# Substitutions in a nanobody designed against a Tremellomycetes ferroxidase

The starting design is a nanobody (VHH) that sits across several strands and adjoining loops of a ferroxidase from Tremellomycetes. All structures and effects on binding described here are computed predictions, not laboratory measurements.

Target sequence: MTTEEYERVSERDMDTLHENLEILCEDFGQGDWEVEYSSGVMNLTIPSHGTYVINKQPPNQQIWISSPVSGPSRFDYVGSEEEGRWVHHRRPEVKLGELLDSEMREILSSEGVDGKEWAGTGLR

Starting design: QVQLQESGGGLVQAGGSLRLSCVASGRLDDNYAMVWFRQAPGKERKFVAAILGTIINYAESVKGRFTISRDNAKNTVHLQMNSLKPEDTAVYYCHSDHLLEDLEYWGKGTQVTVSS

A model of the two together, with the target as the first chain:
Amino acid sequence: MTTEEYERVSERDMDTLHENLEILCEDFGQGDWEVEYSSGVMNLTIPSHGTYVINKQPPNQQIWISSPVSGPSRFDYVGSEEEGRWVHHRRPEVKLGELLDSEMREILSSEGVDGKEWAGTGLR
Amino acid sequence: QVQLQESGGGLVQAGGSLRLSCVASGRLDDNYAMVWFRQAPGKERKFVAAILGTIINYAESVKGRFTISRDNAKNTVHLQMNSLKPEDTAVYYCHSDHLLEDLEYWGKGTQVTVSS
């Protein structure tokens, strides 16, 4: 994957993620959930569970996350620009979008909120 | 190449404390995420705590009871475990993952048993 292709897909998907996590915080948070995205670094603060850190990693063409649920992980973009997915670097059955969707809905359930009402991260 | 060795496990009564150590044979800089996992018999390995530079995360089940810390001068990561419960019984594994390189290391684990 070229540097230009990486920048397009990673920025598109980080922007999509940011937008949908803003919806998560606004519509389902307890007033003290926050998400910020600046300079390739995204922080989602959930006071009851901790902070997700989600970073672009251009040298390796990866997205890196630190999850208070599952710990740190790295993801490679696999497939075409239009149809590809972020796949866990060591566990190809794990996709970034599905992992985050699952973890956020689990957190919402623990807060007594039906996680199905949230449309998800928007990532494949 | 890094080798990880855990120590400090043992048998303790509920409400007690243990301090786990993970010593690395090679230099650990701030580009390594250092992680504690645990695995109870017949169950999947589960995340406990992680430290990467100033970023520290805990699993919800241990937050407020466990503290992860790092001493780069001694190539050591610690897990201070307070207010232990029987459900904390597991083999505890030290794990390192380098942010920029394809370098992952696991320790052999140390047994923690919490009796009621």

Numbering is sequential along each chain and follows no antibody scheme. Residues belong to the binder unless identified as the target's.

Val35 of CDR1 and Ala50 of CDR2 rest on target Pro72, while framework Phe47 covers target Pro68 through Gly71. Leu52 and Leu99 lie against target Trp64, and the acidic CDR3 faces target Arg74 and Arg90. Each mutant is built from and compared with the working design, the best one so far.

## Asn57 to Leu, Asp102 to Ala

Asn57 hydrogen-bonds to the target's Thr51 backbone and Ser66, while Asp102 bonds to target His89 and Arg90. Replacing both is predicted to weaken affinity, and the starting design stays. No reliable pose emerges, perhaps because neither new side chain can make those polar bonds.

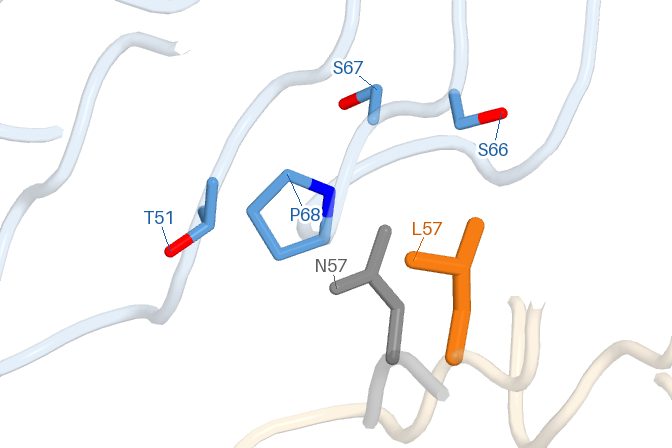
Asn57 to Leu beside target Thr51, Ser66 and Pro68, with the old side chain gray, the new one orange and target residues blue. In every panel, a dashed line is a polar contact in that particular model; the discussion ignores those that don't recur across predictions.

## Leu99 to Ile, Leu100 to Tyr

Both leucines hydrogen-bond through their backbones to target Asn60. The modelled effect of the change is a far tighter hold, and this mutant becomes the working design. The Ile99 backbone bonds to target Asn55 and Gln57, while Tyr100 only grazes the surface. Ala33 gains contact with target Trp64 and Phe37 with target Pro72, although Asn57 releases target Ser66. The benefit may come from this broader resettling.

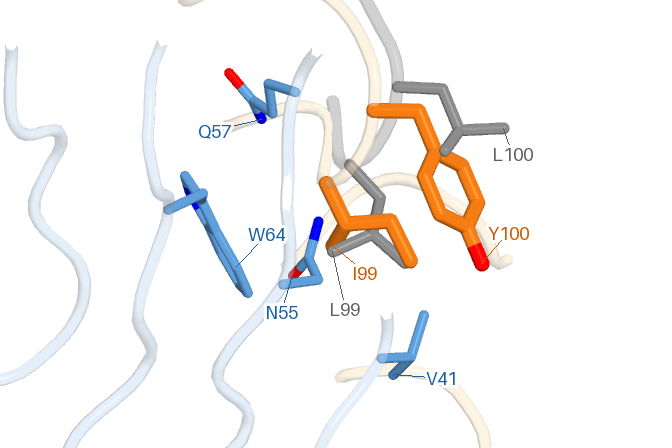
Leu99 to Ile and Leu100 to Tyr near target Asn55, Gln57 and Trp64, with the old binder superposed on the new pose.

## Ile99 to Glu, Glu104 to Gln

Ile99 lies against target Trp64, and Glu104 forms a salt bridge with target Arg90. When both substitutions are applied, binding should strengthen, so they are carried forward. Gln104 loses the bridge, but Glu99 keeps the isoleucine's contacts and adds a side-chain hydrogen bond to target Asn55. Glutamate probably fits because its methylenes can cover the indole ring while its carboxylate reaches the amide.

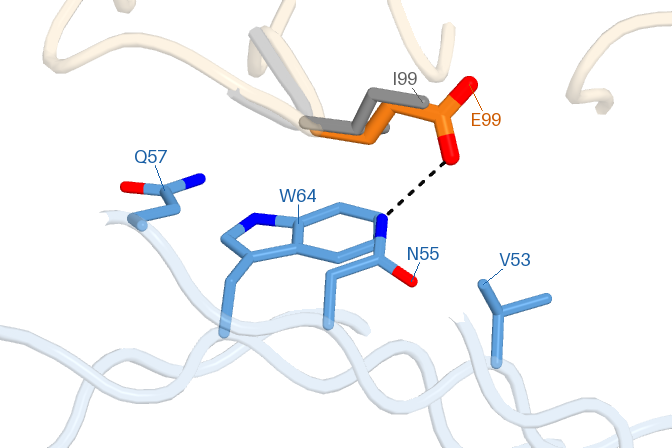
Ile99 to Glu among target Val53, Asn55, Gln57 and Trp64.

## Leu52 to Ala, Asp97 to Phe, Leu103 to Ile

Leu52 contacts target Val53 and Trp64. Asp97 hydrogen-bonds to target Trp64 and pairs with target Arg74, which Leu103 brushes. This mutant should bind far less avidly than the working design and is discarded. Its placement is uncertain, but phenylalanine cannot supply aspartate's polar bonds, and alanine may leave a gap.

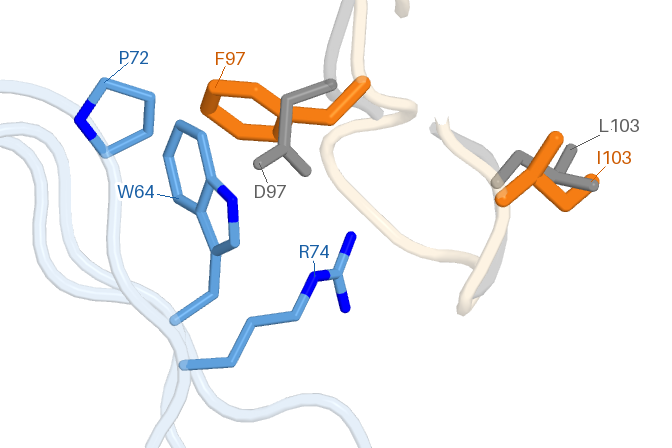
Asp97 to Phe and Leu103 to Ile, superposed on the earlier pose near target Trp64, Pro72 and Arg74.

## Ala33 to Ile, Asp97 to Glu, Gln104 to Glu

Ala33 and Asp97 both meet target Trp64, while Gln104 skims target Arg74. Under these substitutions predicted affinity goes up, and all three enter the working design. Ile33 and Glu97 keep their predecessors' partners. Glu104 regains its salt bridge to target Arg90, while Glu44 loses one to target Arg91. Fuller packing, longer reach and the restored bridge may each contribute.

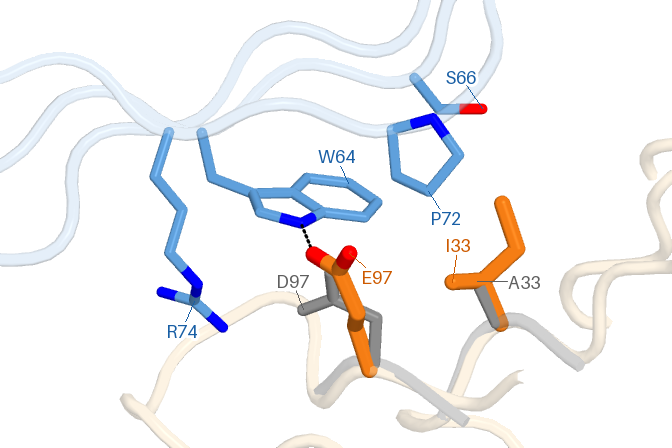
Asp97 to Glu and Ala33 to Ile beside target Trp64, Pro72 and Arg74.

## Ile33 to Ala, Tyr100 to Leu

Ile33 rests on target Trp64, and Tyr100 lightly touches target Val41, Asn55, Gln57 and Asn60. The prediction flags a large affinity loss, and the pair is dropped. Ala33 still meets the tryptophan and Leu100 remains peripheral, so the contacts do not explain the loss.

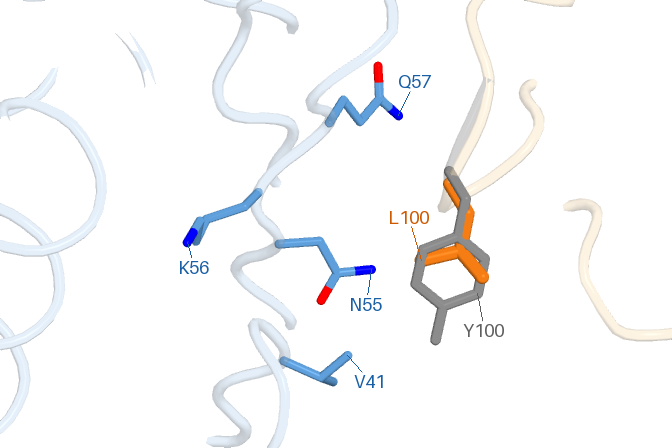
Tyr100 to Leu near target Val41, Asn55 and Gln57.

## Ile33 to Val, Glu99 to Leu

Ile33 and Glu99 both lie against target Trp64, and Glu99 also bonds to target Asn55 and Gln57. These substitutions are predicted to weaken affinity greatly and are not kept. Val33 shifts to target Pro72, and Leu99 retains only its tryptophan contact. Either the shift or the missing hydrogen bonds could be responsible.

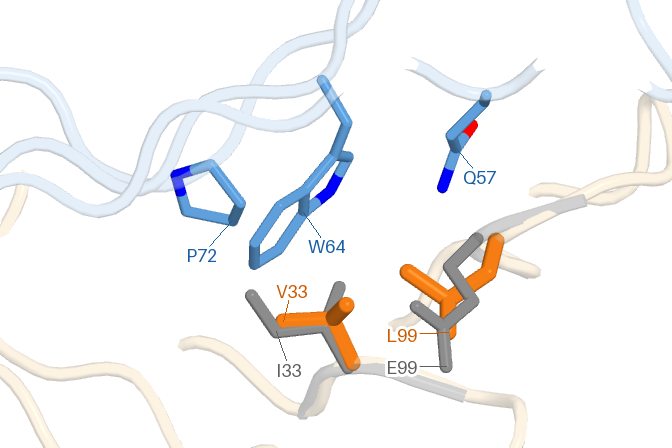
Glu99 to Leu and Ile33 to Val near target Gln57, Trp64 and Pro72, with the old binder superposed on the new pose.

## Asn57 to Leu, Asp102 to Tyr

Asn57 bonds to the target's Thr51 backbone, and Asp102 now pairs with target Arg74. The computed effect of changing both is a much looser hold, so the working design stands. No dependable pose results, plausibly because leucine leaves a backbone group unpartnered and tyrosine removes a complementary charge.

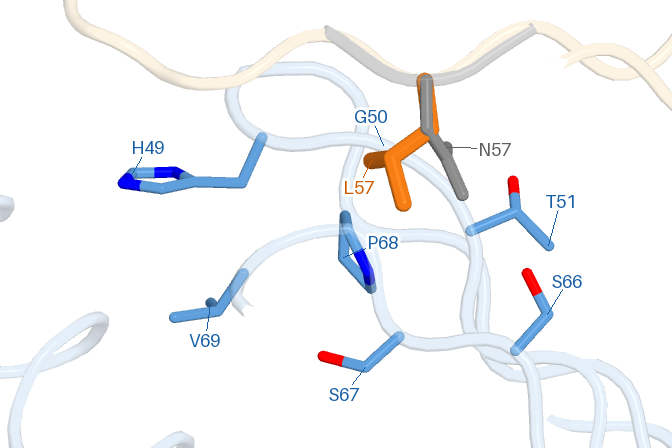
Asn57 to Leu, superposed on the earlier pose near target Thr51 and Pro68.

## Asn57 to Gln, Glu97 to Asp

Asn57 sits by target Thr51 and Pro68, while Glu97 engages target Trp64, Pro72 and Arg74. When both are replaced, binding should weaken sharply, and the mutant is set aside. The complex cannot be modelled confidently. Both substitutions preserve the functional group, which suggests that length matters at one or both sites.

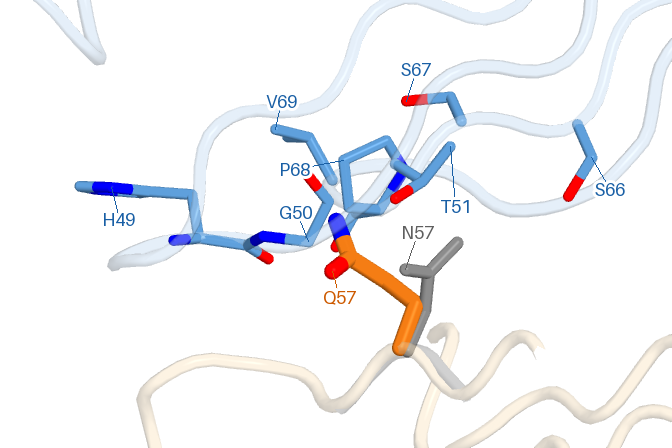
Asn57 to Gln, superposed on the earlier pose near target Thr51 and Pro68.

## Glu97 to Gln, Asp102 to Thr, Leu103 to Glu

Glu97 and Asp102 form salt bridges with target Arg74, which Leu103 grazes. The mutant should bind about as avidly as the working design, which is retained. Gln97 still bonds to target Trp64 and rests on target Pro72, Thr102 meets target Asn60, and Glu103 has no stable partner. Glu104 picks up target Arg74, possibly offsetting the lost bridges.

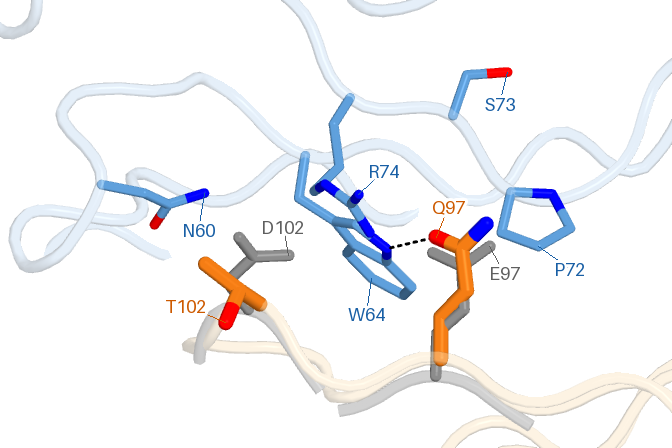
Glu97 to Gln and Asp102 to Thr near target Asn60, Trp64, Pro72 and Arg74.

## Leu52 to Val, Glu97 to Leu

Leu52 lies against target Trp64, to which Glu97 hydrogen-bonds. Under these substitutions predicted affinity falls steeply, and neither is kept. Val52 preserves its contact, but Leu97 touches target Pro72 and Arg74 without polar bonds. Glu99 also loses its side-chain bond to target Asn55, suggesting a wider disturbance of CDR3.

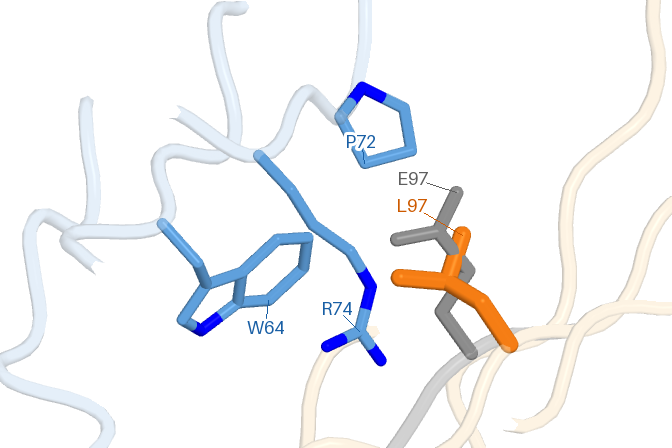
Glu97 to Leu beside target Trp64, Pro72 and Arg74.

## His98 to Asp, Glu99 to Leu, Leu103 to Glu

The His98 backbone bonds to target Arg74, which Leu103 brushes, and Glu99 bonds to target Asn55. A large affinity loss is flagged in the prediction, leaving the working design unchanged. Asp98 keeps the backbone bond, Glu103 makes no lasting contact, and Leu99 loses target Asn55, a plausible contributor to the decline.

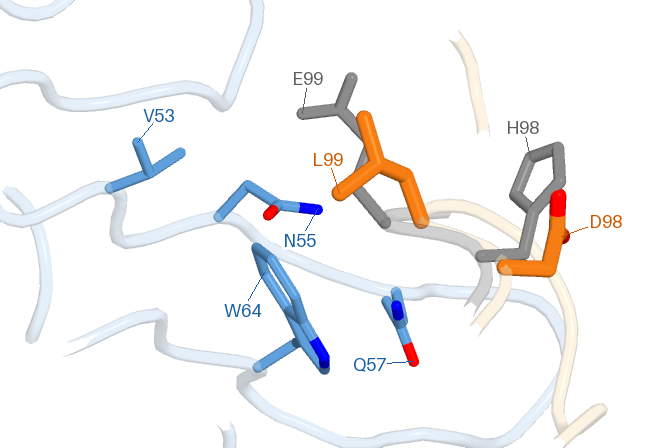
Glu99 to Leu and His98 to Asp near target Asn55, Gln57 and Trp64.

## Ile33 to Phe, Glu99 to Leu, Glu101 to Gly

Ile33 and Glu99 contact target Trp64, and the Glu101 backbone bonds to target Arg74. The combination is expected to weaken affinity greatly and is discarded. Gly101 keeps its bond, Phe33 spans target Trp64 and Pro72, and the Leu99 backbone switches to target Asn60 and Arg74. Glu97 loses its tryptophan bond and proline contact, perhaps crowded out by the phenyl ring.

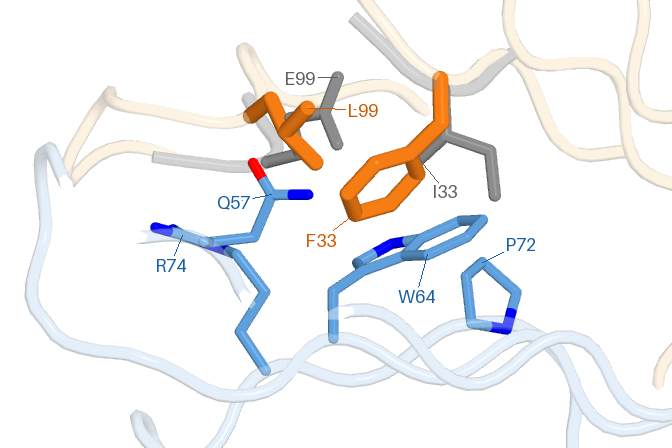
Glu99 to Leu and Ile33 to Phe near target Trp64, Pro72 and Arg74, with the old binder superposed on the new pose.

## Glu99 to Leu, Tyr100 to Ser

The Glu99 side chain bonds to target Asn55, which Tyr100 skims. The modelled effect is a far looser hold, and the pair is dropped. Leu99 makes backbone bonds to target Asn55 and Gln57, while Ser100 touches only lightly. Backbone bonding apparently cannot make up for losing the carboxylate, the aromatic ring or both.

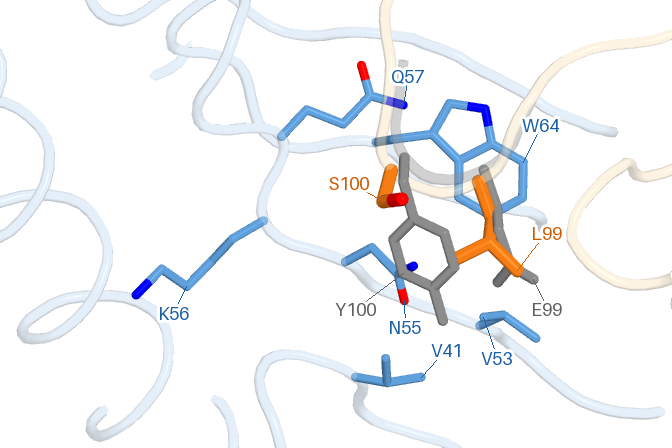
Glu99 to Leu and Tyr100 to Ser near target Val41, Asn55, Gln57 and Trp64.

## Glu97 to Leu, His98 to Leu, Tyr100 to Thr

Glu97 and His98 both engage target Arg74, while Tyr100 lies loosely by target Gln57. When all three are replaced, binding should weaken greatly, so the working design stays. No reliable pose is available to explain this, although removing the polar group at position 97 may contribute.

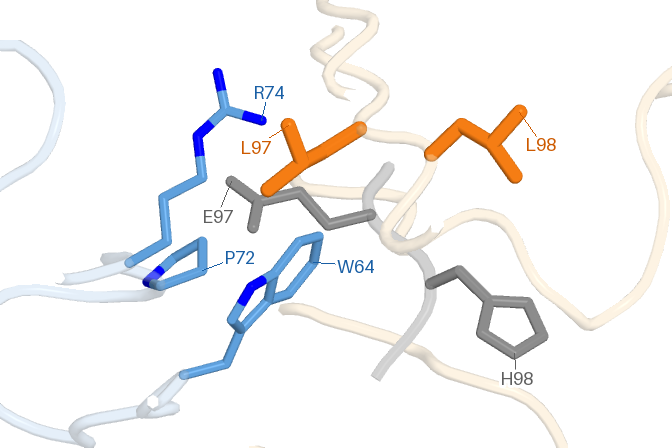
Glu97 to Leu and His98 to Leu near target Trp64, Pro72 and Arg74.

## Val35 to Trp, Ile55 to Leu, Asp102 to Ser

Val35 rests on target Pro72 and Ile55 on target Thr51, while Asp102 pairs with target Arg74. This mutant should bind much less avidly than the working design and is not adopted. Its position on the target is unresolved; tryptophan may be too bulky for the space valine fills.

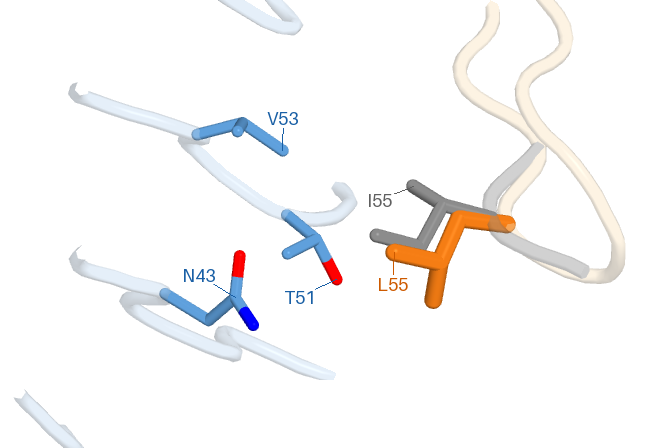
Ile55 to Leu, superposed on the earlier pose near target Asn43, Thr51 and Val53.

## Tyr58 to Gly, Glu97 to Asn

Tyr58 grazes target His49 and Pro68, and Glu97 reaches target Trp64, Pro72 and Arg74. Under this pair computed affinity drops sharply, and neither substitution is retained. Gly58 remains marginal. Asn97 hydrogen-bonds to target Trp64 and Arg74 but lacks the proline contact and salt bridge. Shorter reach, or a CDR2 loosened by glycine, could account for the result.

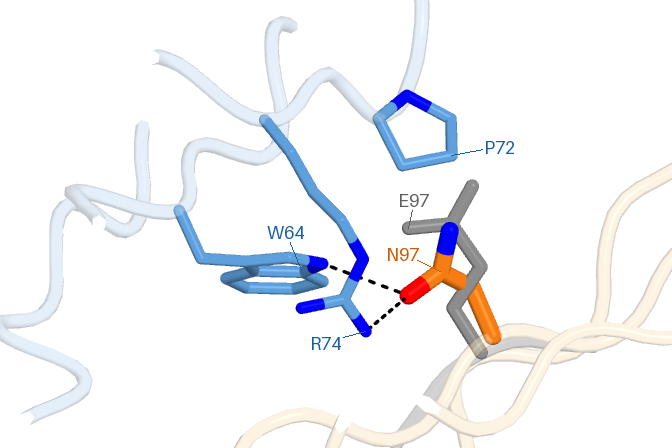
Glu97 to Asn beside target Trp64, Pro72 and Arg74.

## Tyr100 to Leu, Glu101 to Arg

Tyr100 makes only glancing contacts, and the Glu101 backbone bonds to target Arg74. The prediction flags little change in affinity, and the working design stands. Leu100 stays peripheral and Arg101 keeps the backbone bond, which may explain why reversing the charge is tolerated. The earlier loss with Ala33 and Leu100 may therefore owe more to position 33.

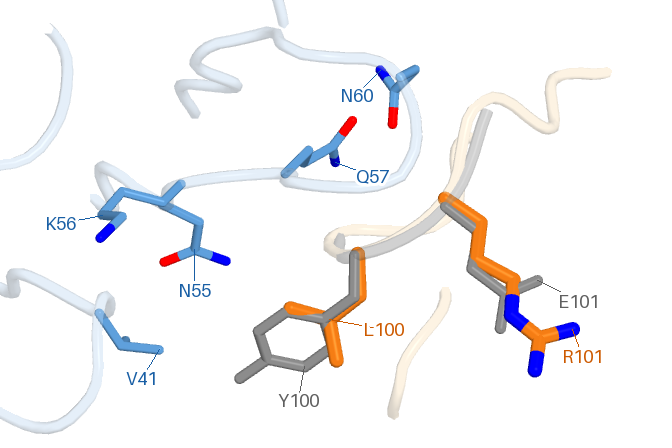
Tyr100 to Leu and Glu101 to Arg near target Asn55, Gln57 and Asn60.

## The final design and what the predictions favor

The best design overall is the mutant made by Ala33 to Ile, Asp97 to Glu and Gln104 to Glu. It differs from the start at Ile33, Glu97, Glu99 and Tyr100, and is predicted to bind far better, with a confidently modelled interface.

Final design: QVQLQESGGGLVQAGGSLRLSCVASGRLDDNYIMVWFRQAPGKERKFVAAILGTIINYAESVKGRFTISRDNAKNTVHLQMNSLKPEDTAVYYCHSEHEYEDLEYWGKGTQVTVSS

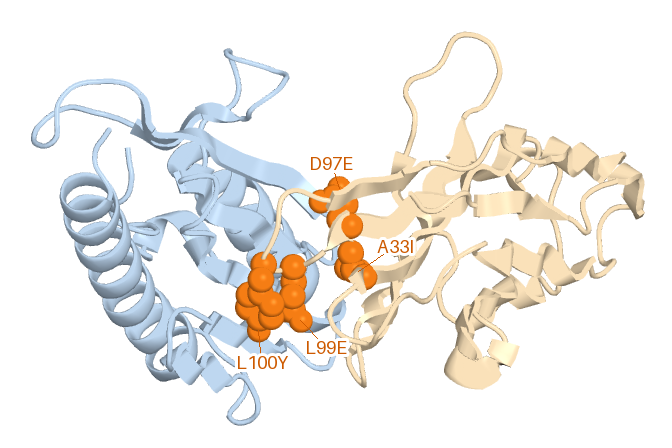
The final complex, with the target pale blue, the binder pale orange and side chains that differ from the start as orange spheres.

Because every mutant combines substitutions, preferences at single positions are inferences. The predictions favor aliphatic cover for target Trp64 and Pro72, supplied by Ile33, Leu52 and Val35, with Phe47 over the adjacent loop. They favor a long polar side chain at position 97, either glutamate or glutamine, that bonds to the tryptophan while touching the proline. Glutamate suits position 99, where it reaches target Asn55, and asparagine suits position 57, against the target's Thr51 backbone.

Positions 100 to 103 appear more tolerant, though well-scoring designs keep some CDR3 acid paired with target Arg74. The predictions argue against hydrophobic residues at 97, leucine at 99, replacing Asn57, tryptophan at 35, and exchanging Ile33 for a smaller or aromatic side chain.